# A minibinder for an archaeal GTP-dependent dephospho-CoA kinase

The binder covers a surface of the GTP-dependent dephospho-CoA kinase from Thermoprotei that is made of exposed strand edges and a neighboring hydrophobic patch fringed with charged residues. The binder's first strand pairs with the target strands on either side of it, its third helix lies along the patch, and its first helix rests against a target helix.

Target sequence: MREPVGILIEGEDFYEVARKVSSIIREDRSWCVGDLVVKTLIDIGFVPDVAIIDGKTLREKEIDIKPIEHIYRSYGEIFKIKNPSGHINLEIIDLIKKIVEIKRKTLILVDGEEDLLSLPVIAYAPDNEYVIYGLPGRGVIVIKINSFIREKVFKILEQMIPIAYDS

Starting binder: QLFLRINEEKMAKFLMRSAKSKASKKEVKEFKKKIKEAKAQGDDDEAVEDELSQMIAFLLLEDA

The two are predicted to dock like this:
Amino acid sequence: MREPVGILIEGEDFYEVARKVSSIIREDRSWCVGDLVVKTLIDIGFVPDVAIIDGKTLREKEIDIKPIEHIYRSYGEIFKIKNPSGHINLEIIDLIKKIVEIKRKTLILVDGEEDLLSLPVIAYAPDNEYVIYGLPGRGVIVIKINSFIREKVFKILEQMIPIAYDS
Amino acid sequence: QLFLRINEEKMAKFLMRSAKSKASKKEVKEFKKKIKEAKAQGDDDEAVEDELSQMIAFLLLEDA
């Protein structure tokens, strides 16, 4: 049986889109990538189990990130990772595996760009967990991870160039 | 420190081969056009990343 693995929830009203997103997610862990989608979900009372943000869009809109940090510090863990634009820092894989073992809500603060990090989340988080991320001007994507979409993501990652930088 | 870096040309070709719908193929063509324009004007990794995320989303949803 072929199952749908994701949907795009469209709309210009961010809060109505966020309500629809929250109604889809049940008991399985939610991984939310992106400043605005995380902020909007929290505003309506839905705290993602894992949030991945870089803070740039919120700063551009003059929105303080500290309340988000306070929520996650109260519930659980905050991690930091550097991720230059156009890259995926492979340390994210170890971090994802660590977060899978933690039963507390988690925030990943990205120094750089977080947009591509949805790909390693889909690749390495468990089946049946949700990945949520925004498409500016379109809406929000909700994906329920399975082996089919994971395989598609691995094929996408194979198109990227492995590179090492001195640190 | 190990990274994966975008290869814009290779990624655009892969996305075009993978796109099934007219809407997805149209988005991939626009992505390729934007990459070509950005390279002619200089390096613009953030714009490429935004467009790539949208193209990947369309491809992930086609079979959903």

All structures and outcomes described here are computed predictions, and none comes from a binding measurement. Each mutant is made from the running best, initially the starting binder, and is compared with it. Mutations always refer to the binder.

## The third helix and the tip of the strand

A57W leaves predicted affinity about the same. In the third helix, A57 packs against target Y133, L135 and I141. Tryptophan gives up L135 and reaches S118, I122 and I143, while binder I56 and L61 lose contact with target L119 and I7, respectively. The site evidently has room for a large ring, but the gains may be offset by looser packing nearby. Alanine stays.

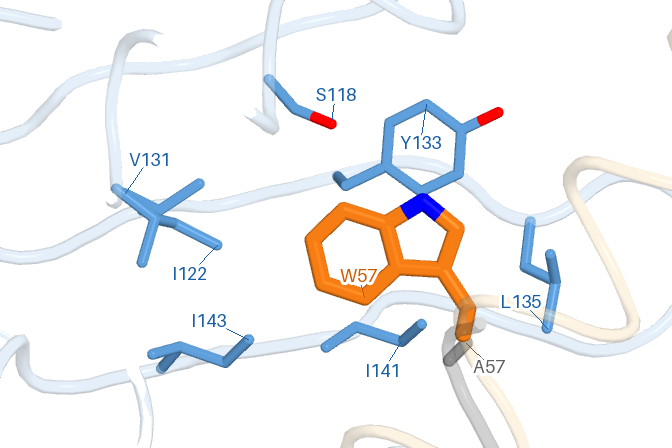
A57W is shown among target S118, I122, Y133, L135, I141 and I143, with the old side chain gray, the new one orange and the target's residues blue. Throughout, dashed lines are the polar contacts of just the one model drawn; the description keeps to bonds found in a majority of the models.

With Q1S/F3Y, predicted affinity is again essentially unchanged. Serine at the tip of the strand trades glutamine's hydrogen bond to target N89 for one to E91. Tyrosine lies where phenylalanine did, against target P84, H87, I88, N89 and Y165. Both positions keep their backbone pairing, and neither mutation is carried forward.

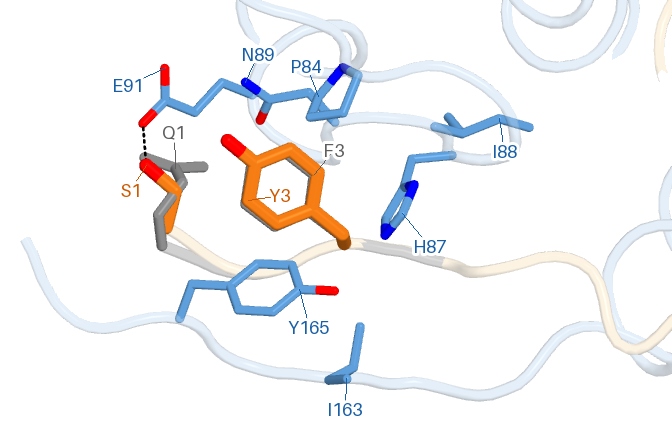
Q1S and F3Y are shown with target P84, H87, I88, N89, E91 and Y165.

## The polar rim

K10R makes no appreciable difference to predicted affinity. K10, in the first helix, rests on target Q159. Arginine keeps that contact and adds hydrogen bonds to Q159 and the backbone of E158, and binder E62 gains a backbone hydrogen bond to target K152. Such bonds at an interface edge compete with water, which may be why they add little. Lysine is retained.

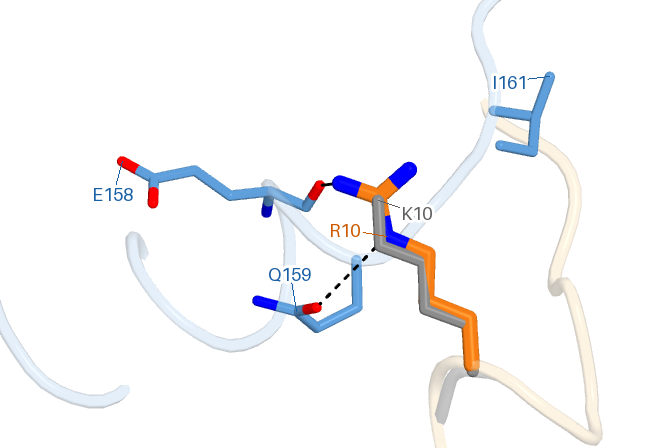
K10R is shown beside target E158, Q159 and I161.

Predicted affinity also holds steady for E46L, which is set aside. Near the start of the third helix, E46 forms a salt bridge with target K56 but sits close to the negatively charged E113. Leucine loses both interactions and only grazes target S85, so the lost attraction and the relieved repulsion may roughly cancel.

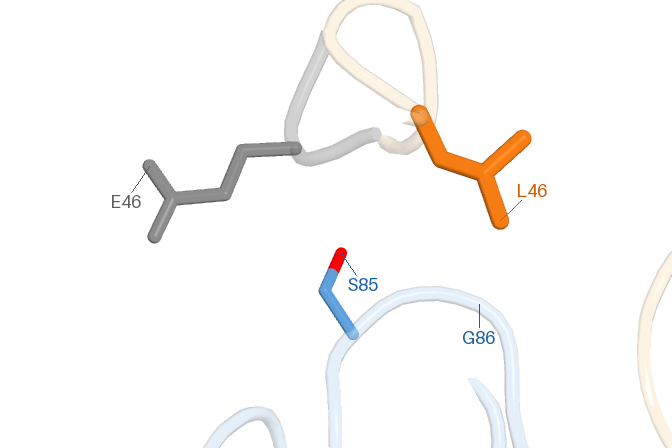
E46L is shown near target S85 and G86, with the old binder superimposed on the new pose.

## The target helix and the interface margins

L59H gives higher predicted affinity and becomes the running best. Late in the third helix, L59 engages the target only through a backbone hydrogen bond with K152. Histidine keeps this bond and also packs against target I156, suggesting that a flat ring fits this helix face better than a branched side chain does.

Elsewhere, binder E62 gains a backbone hydrogen bond to target K152, while Q54 and A57 lose their contacts with target L135 and I141, respectively. The E62 bond also appears with K10R, so it is unlikely to explain the improvement alone.

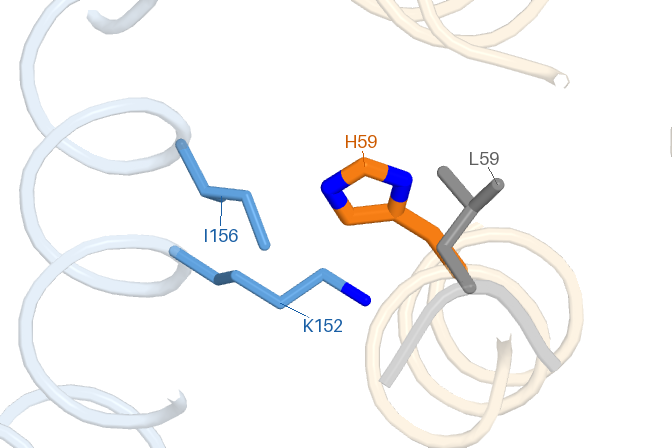
L59H is shown with target K152 and I156.

For K10L/D45T, predicted affinity is far lower, and the model cannot place the binder reliably. In the running best, K10 lies against target Q159, and D45 just brushes S85. Leucine puts a hydrophobic group at a polar edge, and threonine removes a charge near the start of the third helix. Either might disturb the fold or the docking, but without a dependable structure or the single mutants, the cause remains open. Both are discarded.

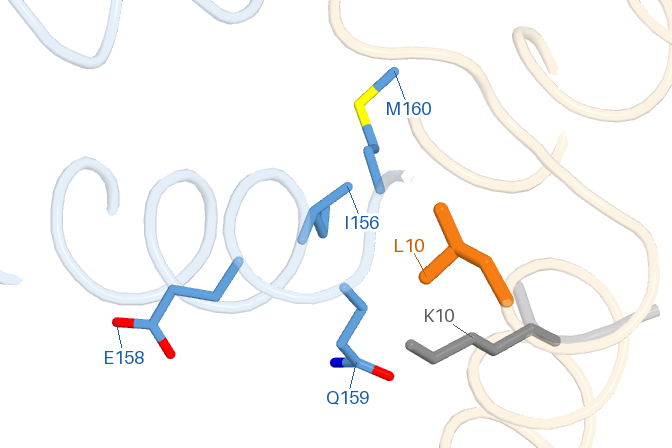
K10L is shown near target I156, E158, Q159 and M160.

## The strand tip and the acidic rim

F3Y alone, now in the presence of H59, has about the same predicted affinity as the running best. The ring keeps its contacts with target P84, H87, I88, N89 and Y165, and the backbone still pairs with I163. The added hydroxyl finds no hydrogen-bond partner on the target. Phenylalanine stays.

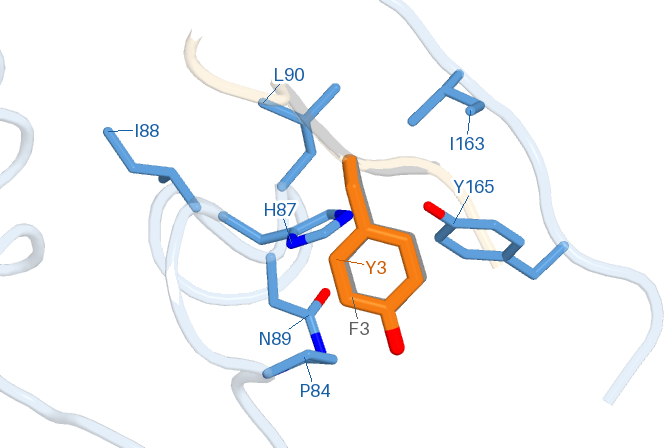
F3Y is shown with target P84, H87, I88, N89, I163 and Y165.

Q1S by itself is also neutral for predicted affinity and is not kept. In the running best, Q1 hydrogen-bonds to target N89 and E91. The shorter serine reaches neither and retains only the backbone pairing with Y165, so the glutamine's side-chain bonds appear dispensable.

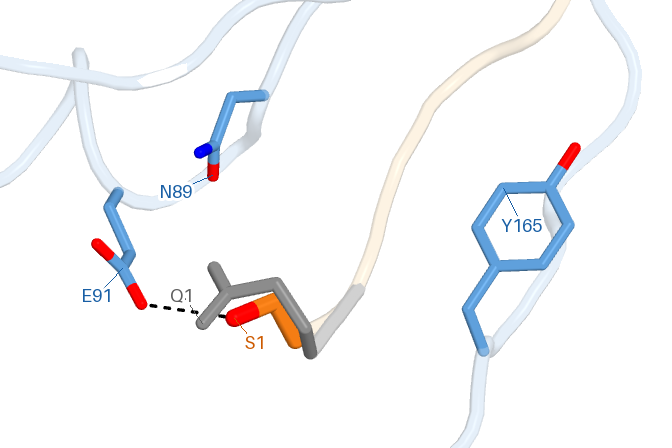
Q1S is shown beside target N89, E91 and Y165.

Shortening the acid with E46D leaves predicted affinity where it was. In this background, E46 no longer shows its salt bridge to target K56, and its remaining interaction is with the like-charged E113. Aspartate has the same unfavorable neighbor, so little changes and glutamate remains.

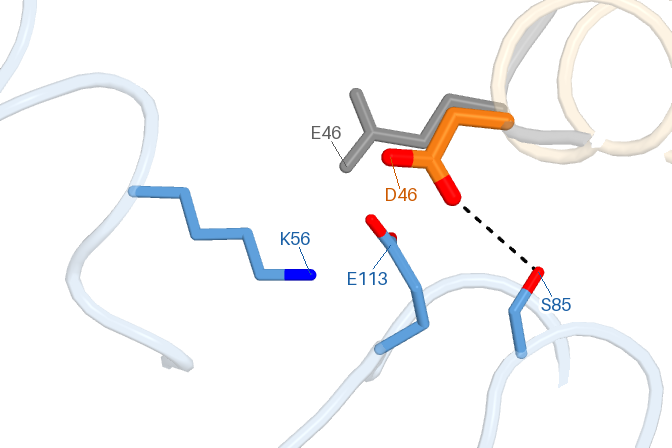
E46D is shown with target K56, S85 and E113.

Q1S/H59F shows no clear shift in predicted affinity. Serine hydrogen-bonds to target E91 but loses glutamine's bonds to N89 and the Y165 backbone. Phenylalanine preserves histidine's backbone bond with target K152 and its packing on I156, and also leans on K152. Since Q1S alone is neutral, this suggests that position 59 benefits from a ring more than from histidine's particular polarity. The running best keeps Q1 and H59.

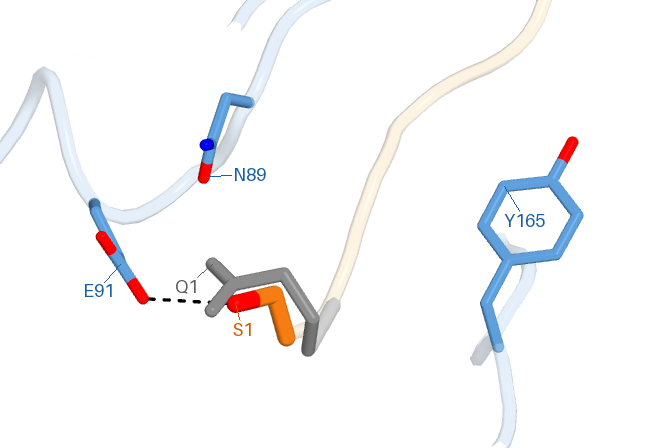
The Q1S mutation of this pair is shown with target N89, E91 and Y165.

D50E neither raises nor lowers predicted affinity appreciably. D50, in the third helix, lies near another acid, target D115. The longer glutamate escapes that neighbor and packs on P136. Binder Q54 gains a hydrogen bond to the P136 backbone, while L60 loses contact with target I149. Easing this repulsion brings no net benefit, and the mutation is dropped.

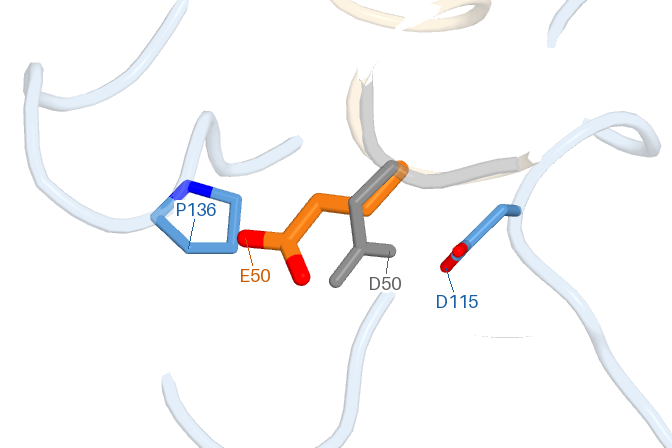
D50E is shown with target D115 and P136.

## The body of the paired strand

F3G leaves predicted affinity roughly level. Glycine removes all of the ring's packing on target P84, H87, I88, N89 and Y165, and binder L2 and L4 lose their contacts with target L90 and P162, respectively. The backbone pairing with I163 survives, and binder Q54 gains contacts with target L135 and P136. This tolerance suggests that the strand's backbone matters more here than the prominent ring. F3 is nevertheless retained.

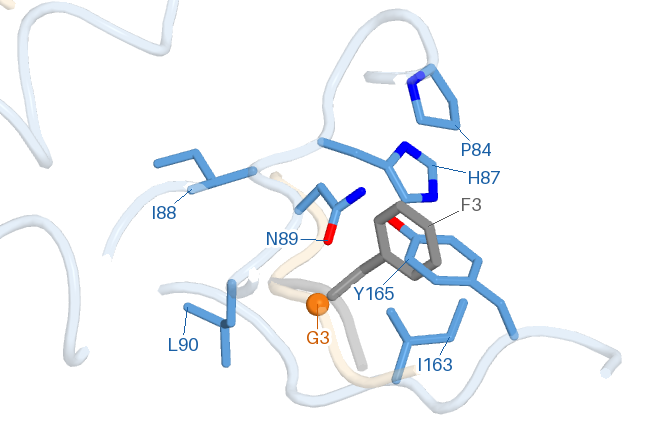
F3G is shown among target P84, H87, I88, N89, I163 and Y165.

With L2I, predicted affinity is comparable to that of the running best. L2 pairs with the backbone of target L90 and packs on L90 and A164. Isoleucine, whose branched shape suits strands, keeps the L90 interactions but loses A164. A distant salt bridge also appears between binder E27 and target R138. Leucine stays.

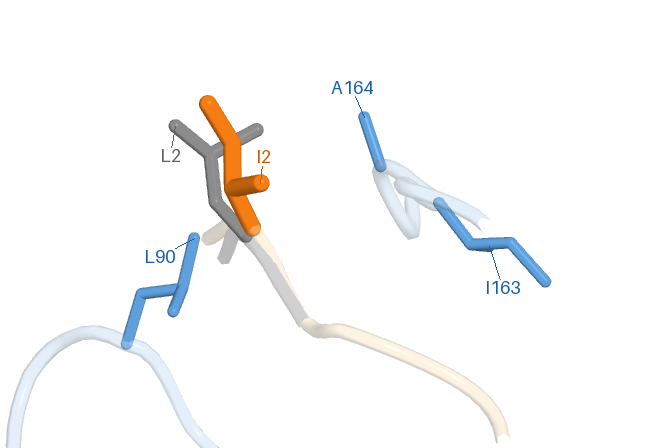
L2I is shown with target L90, I163 and A164.

L2I/L4P has far lower predicted affinity and is rejected. L4 normally packs against target L90, L157, M160 and P162. Proline keeps a backbone bond with I88 and touches L90 and M160, but loses L157 and P162. I2 no longer pairs with target L90, and instead lies against P162, I163 and A164.

Because L2I alone is tolerated, L4P is the likely cause. Proline has no amide hydrogen to donate and restricts the backbone, so it probably distorts the strand as well as filling the hydrophobic site less completely.

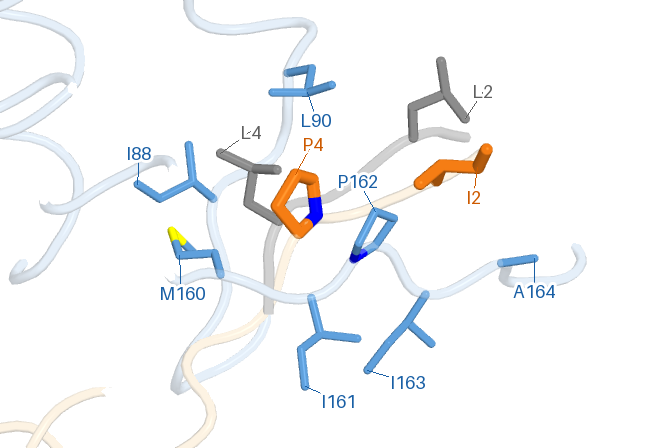
L2I and L4P are shown with target I88, L90, M160, P162, I163 and A164.

## The ends of the third helix and the chain termini

F58L has little effect on predicted affinity. F58 packs on target L8 and R138, whereas the smaller leucine reaches only R138. Binder E27 forms a salt bridge with R138, and Q54 gains contacts with target L135 and P136. These may compensate, or the L8 contact may simply matter little. The mutation is not adopted.

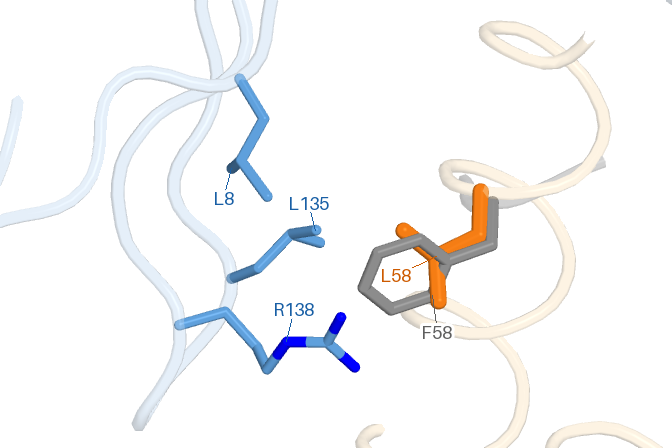
F58L is shown with target L8, L135 and R138.

Predicted affinity is about equal for D45H, so aspartate stays. Both side chains make only glancing contact with target S85. The negative charge at position 45 is therefore apparently unnecessary, although this does not establish how threonine behaves there in K10L/D45T.

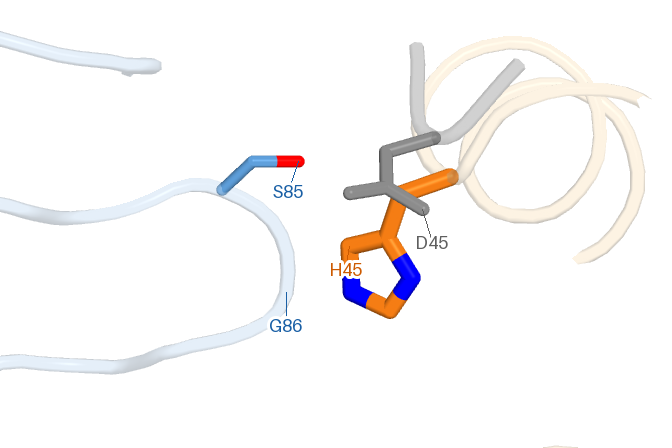
D45H is shown near target S85 and G86.

L2V/L60F yields no real change in predicted affinity. Valine, like isoleucine, keeps the pairing and packing with target L90 but loses A164. L60 sits against target I149, V153 and I156. Phenylalanine keeps these contacts, extends to L119, I122 and I143, and replaces a backbone bond with K152 by one with G6. The pocket accepts the ring, but any benefit cannot be separated from the effect of the smaller valine. Neither is carried forward.

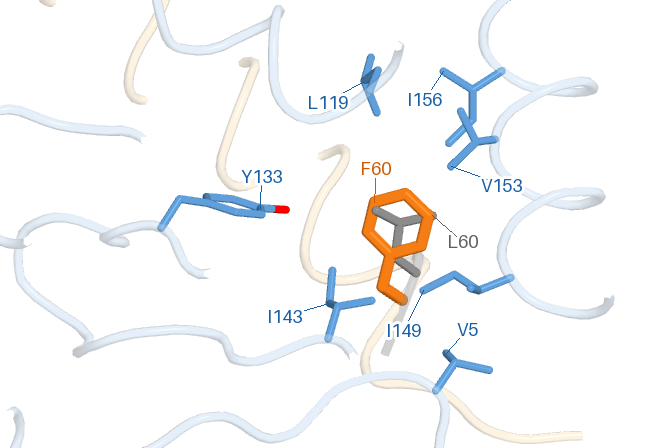
The L60F mutation of this pair is shown among target L119, I143, I149, V153 and I156.

A64M leaves predicted affinity much as before. The terminal alanine scarcely reaches target V5 and G6, while methionine packs on both and on F148 and I149. A chain end is often mobile, and the cost of ordering it may cancel the added packing. Alanine is kept.

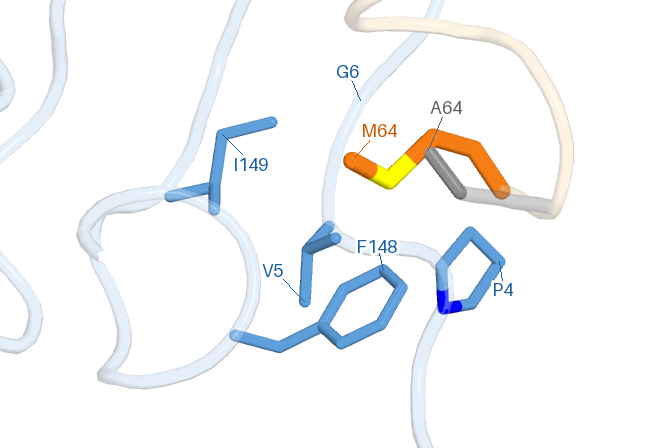
A64M is shown with target V5, G6, F148 and I149.

For L2M/D63P, predicted affinity is higher, and this mutant becomes the running best. Methionine keeps leucine's interactions with target L90 and A164 and also reaches I163. In the tail, D63 only skims target F148, and proline makes no lasting contact. Binder I6 gains packing on target L116 and Q54 gains contacts with L135 and P136, while N7 loses I161.

The flexible methionine may fit better between the target strands, and proline may stiffen the tail. Neither mutation is examined alone, so the improvement belongs to the pair.

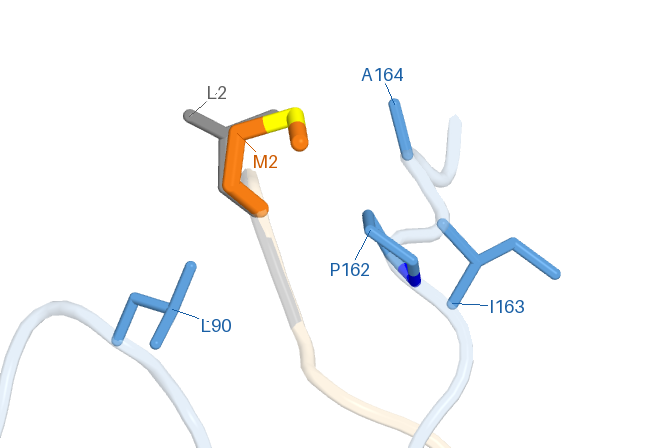
The L2M mutation of this pair is shown with target L90, P162, I163 and A164.

## The whole interface

The best design overall carries L2M/L59H/D63P. Its predicted affinity is far higher than that of the starting binder, and its interface is modelled with confidence.

Final binder: QMFLRINEEKMAKFLMRSAKSKASKKEVKEFKKKIKEAKAQGDDDEAVEDELSQMIAFHLLEPA

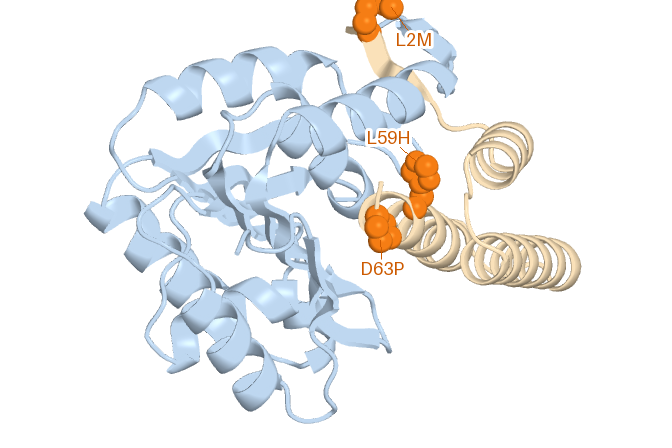
The final complex is shown with the target pale blue, the binder pale orange and the side chains that differ from the start as orange spheres.

The predictions favor a regular strand and adjoining loop at binder positions 1 to 6, with backbone bonds to target G86, I88 and L90 on one side and I161, I163 and Y165 on the other. Hydrophobic side chains suit positions 2 and 4, with methionine at 2, accompanied by proline at 63, and leucine at 4 in the best design. The side chains at 1 and 3 are much more forgiving.

On the third helix, the favored design presents nonpolar I56, A57, L60 and L61 to the target's hydrophobic patch. A ring at 59, histidine or apparently phenylalanine, covers target I156, which binder M11 and F14 also contact. Larger side chains at 57, 60 and 64 fit without a predicted gain, and neither extra hydrogen bonds at 10 nor relief of charge repulsion at 46 or 50 improves predicted affinity. The changes to avoid are proline at position 4 and the combination of leucine at 10 with threonine at 45.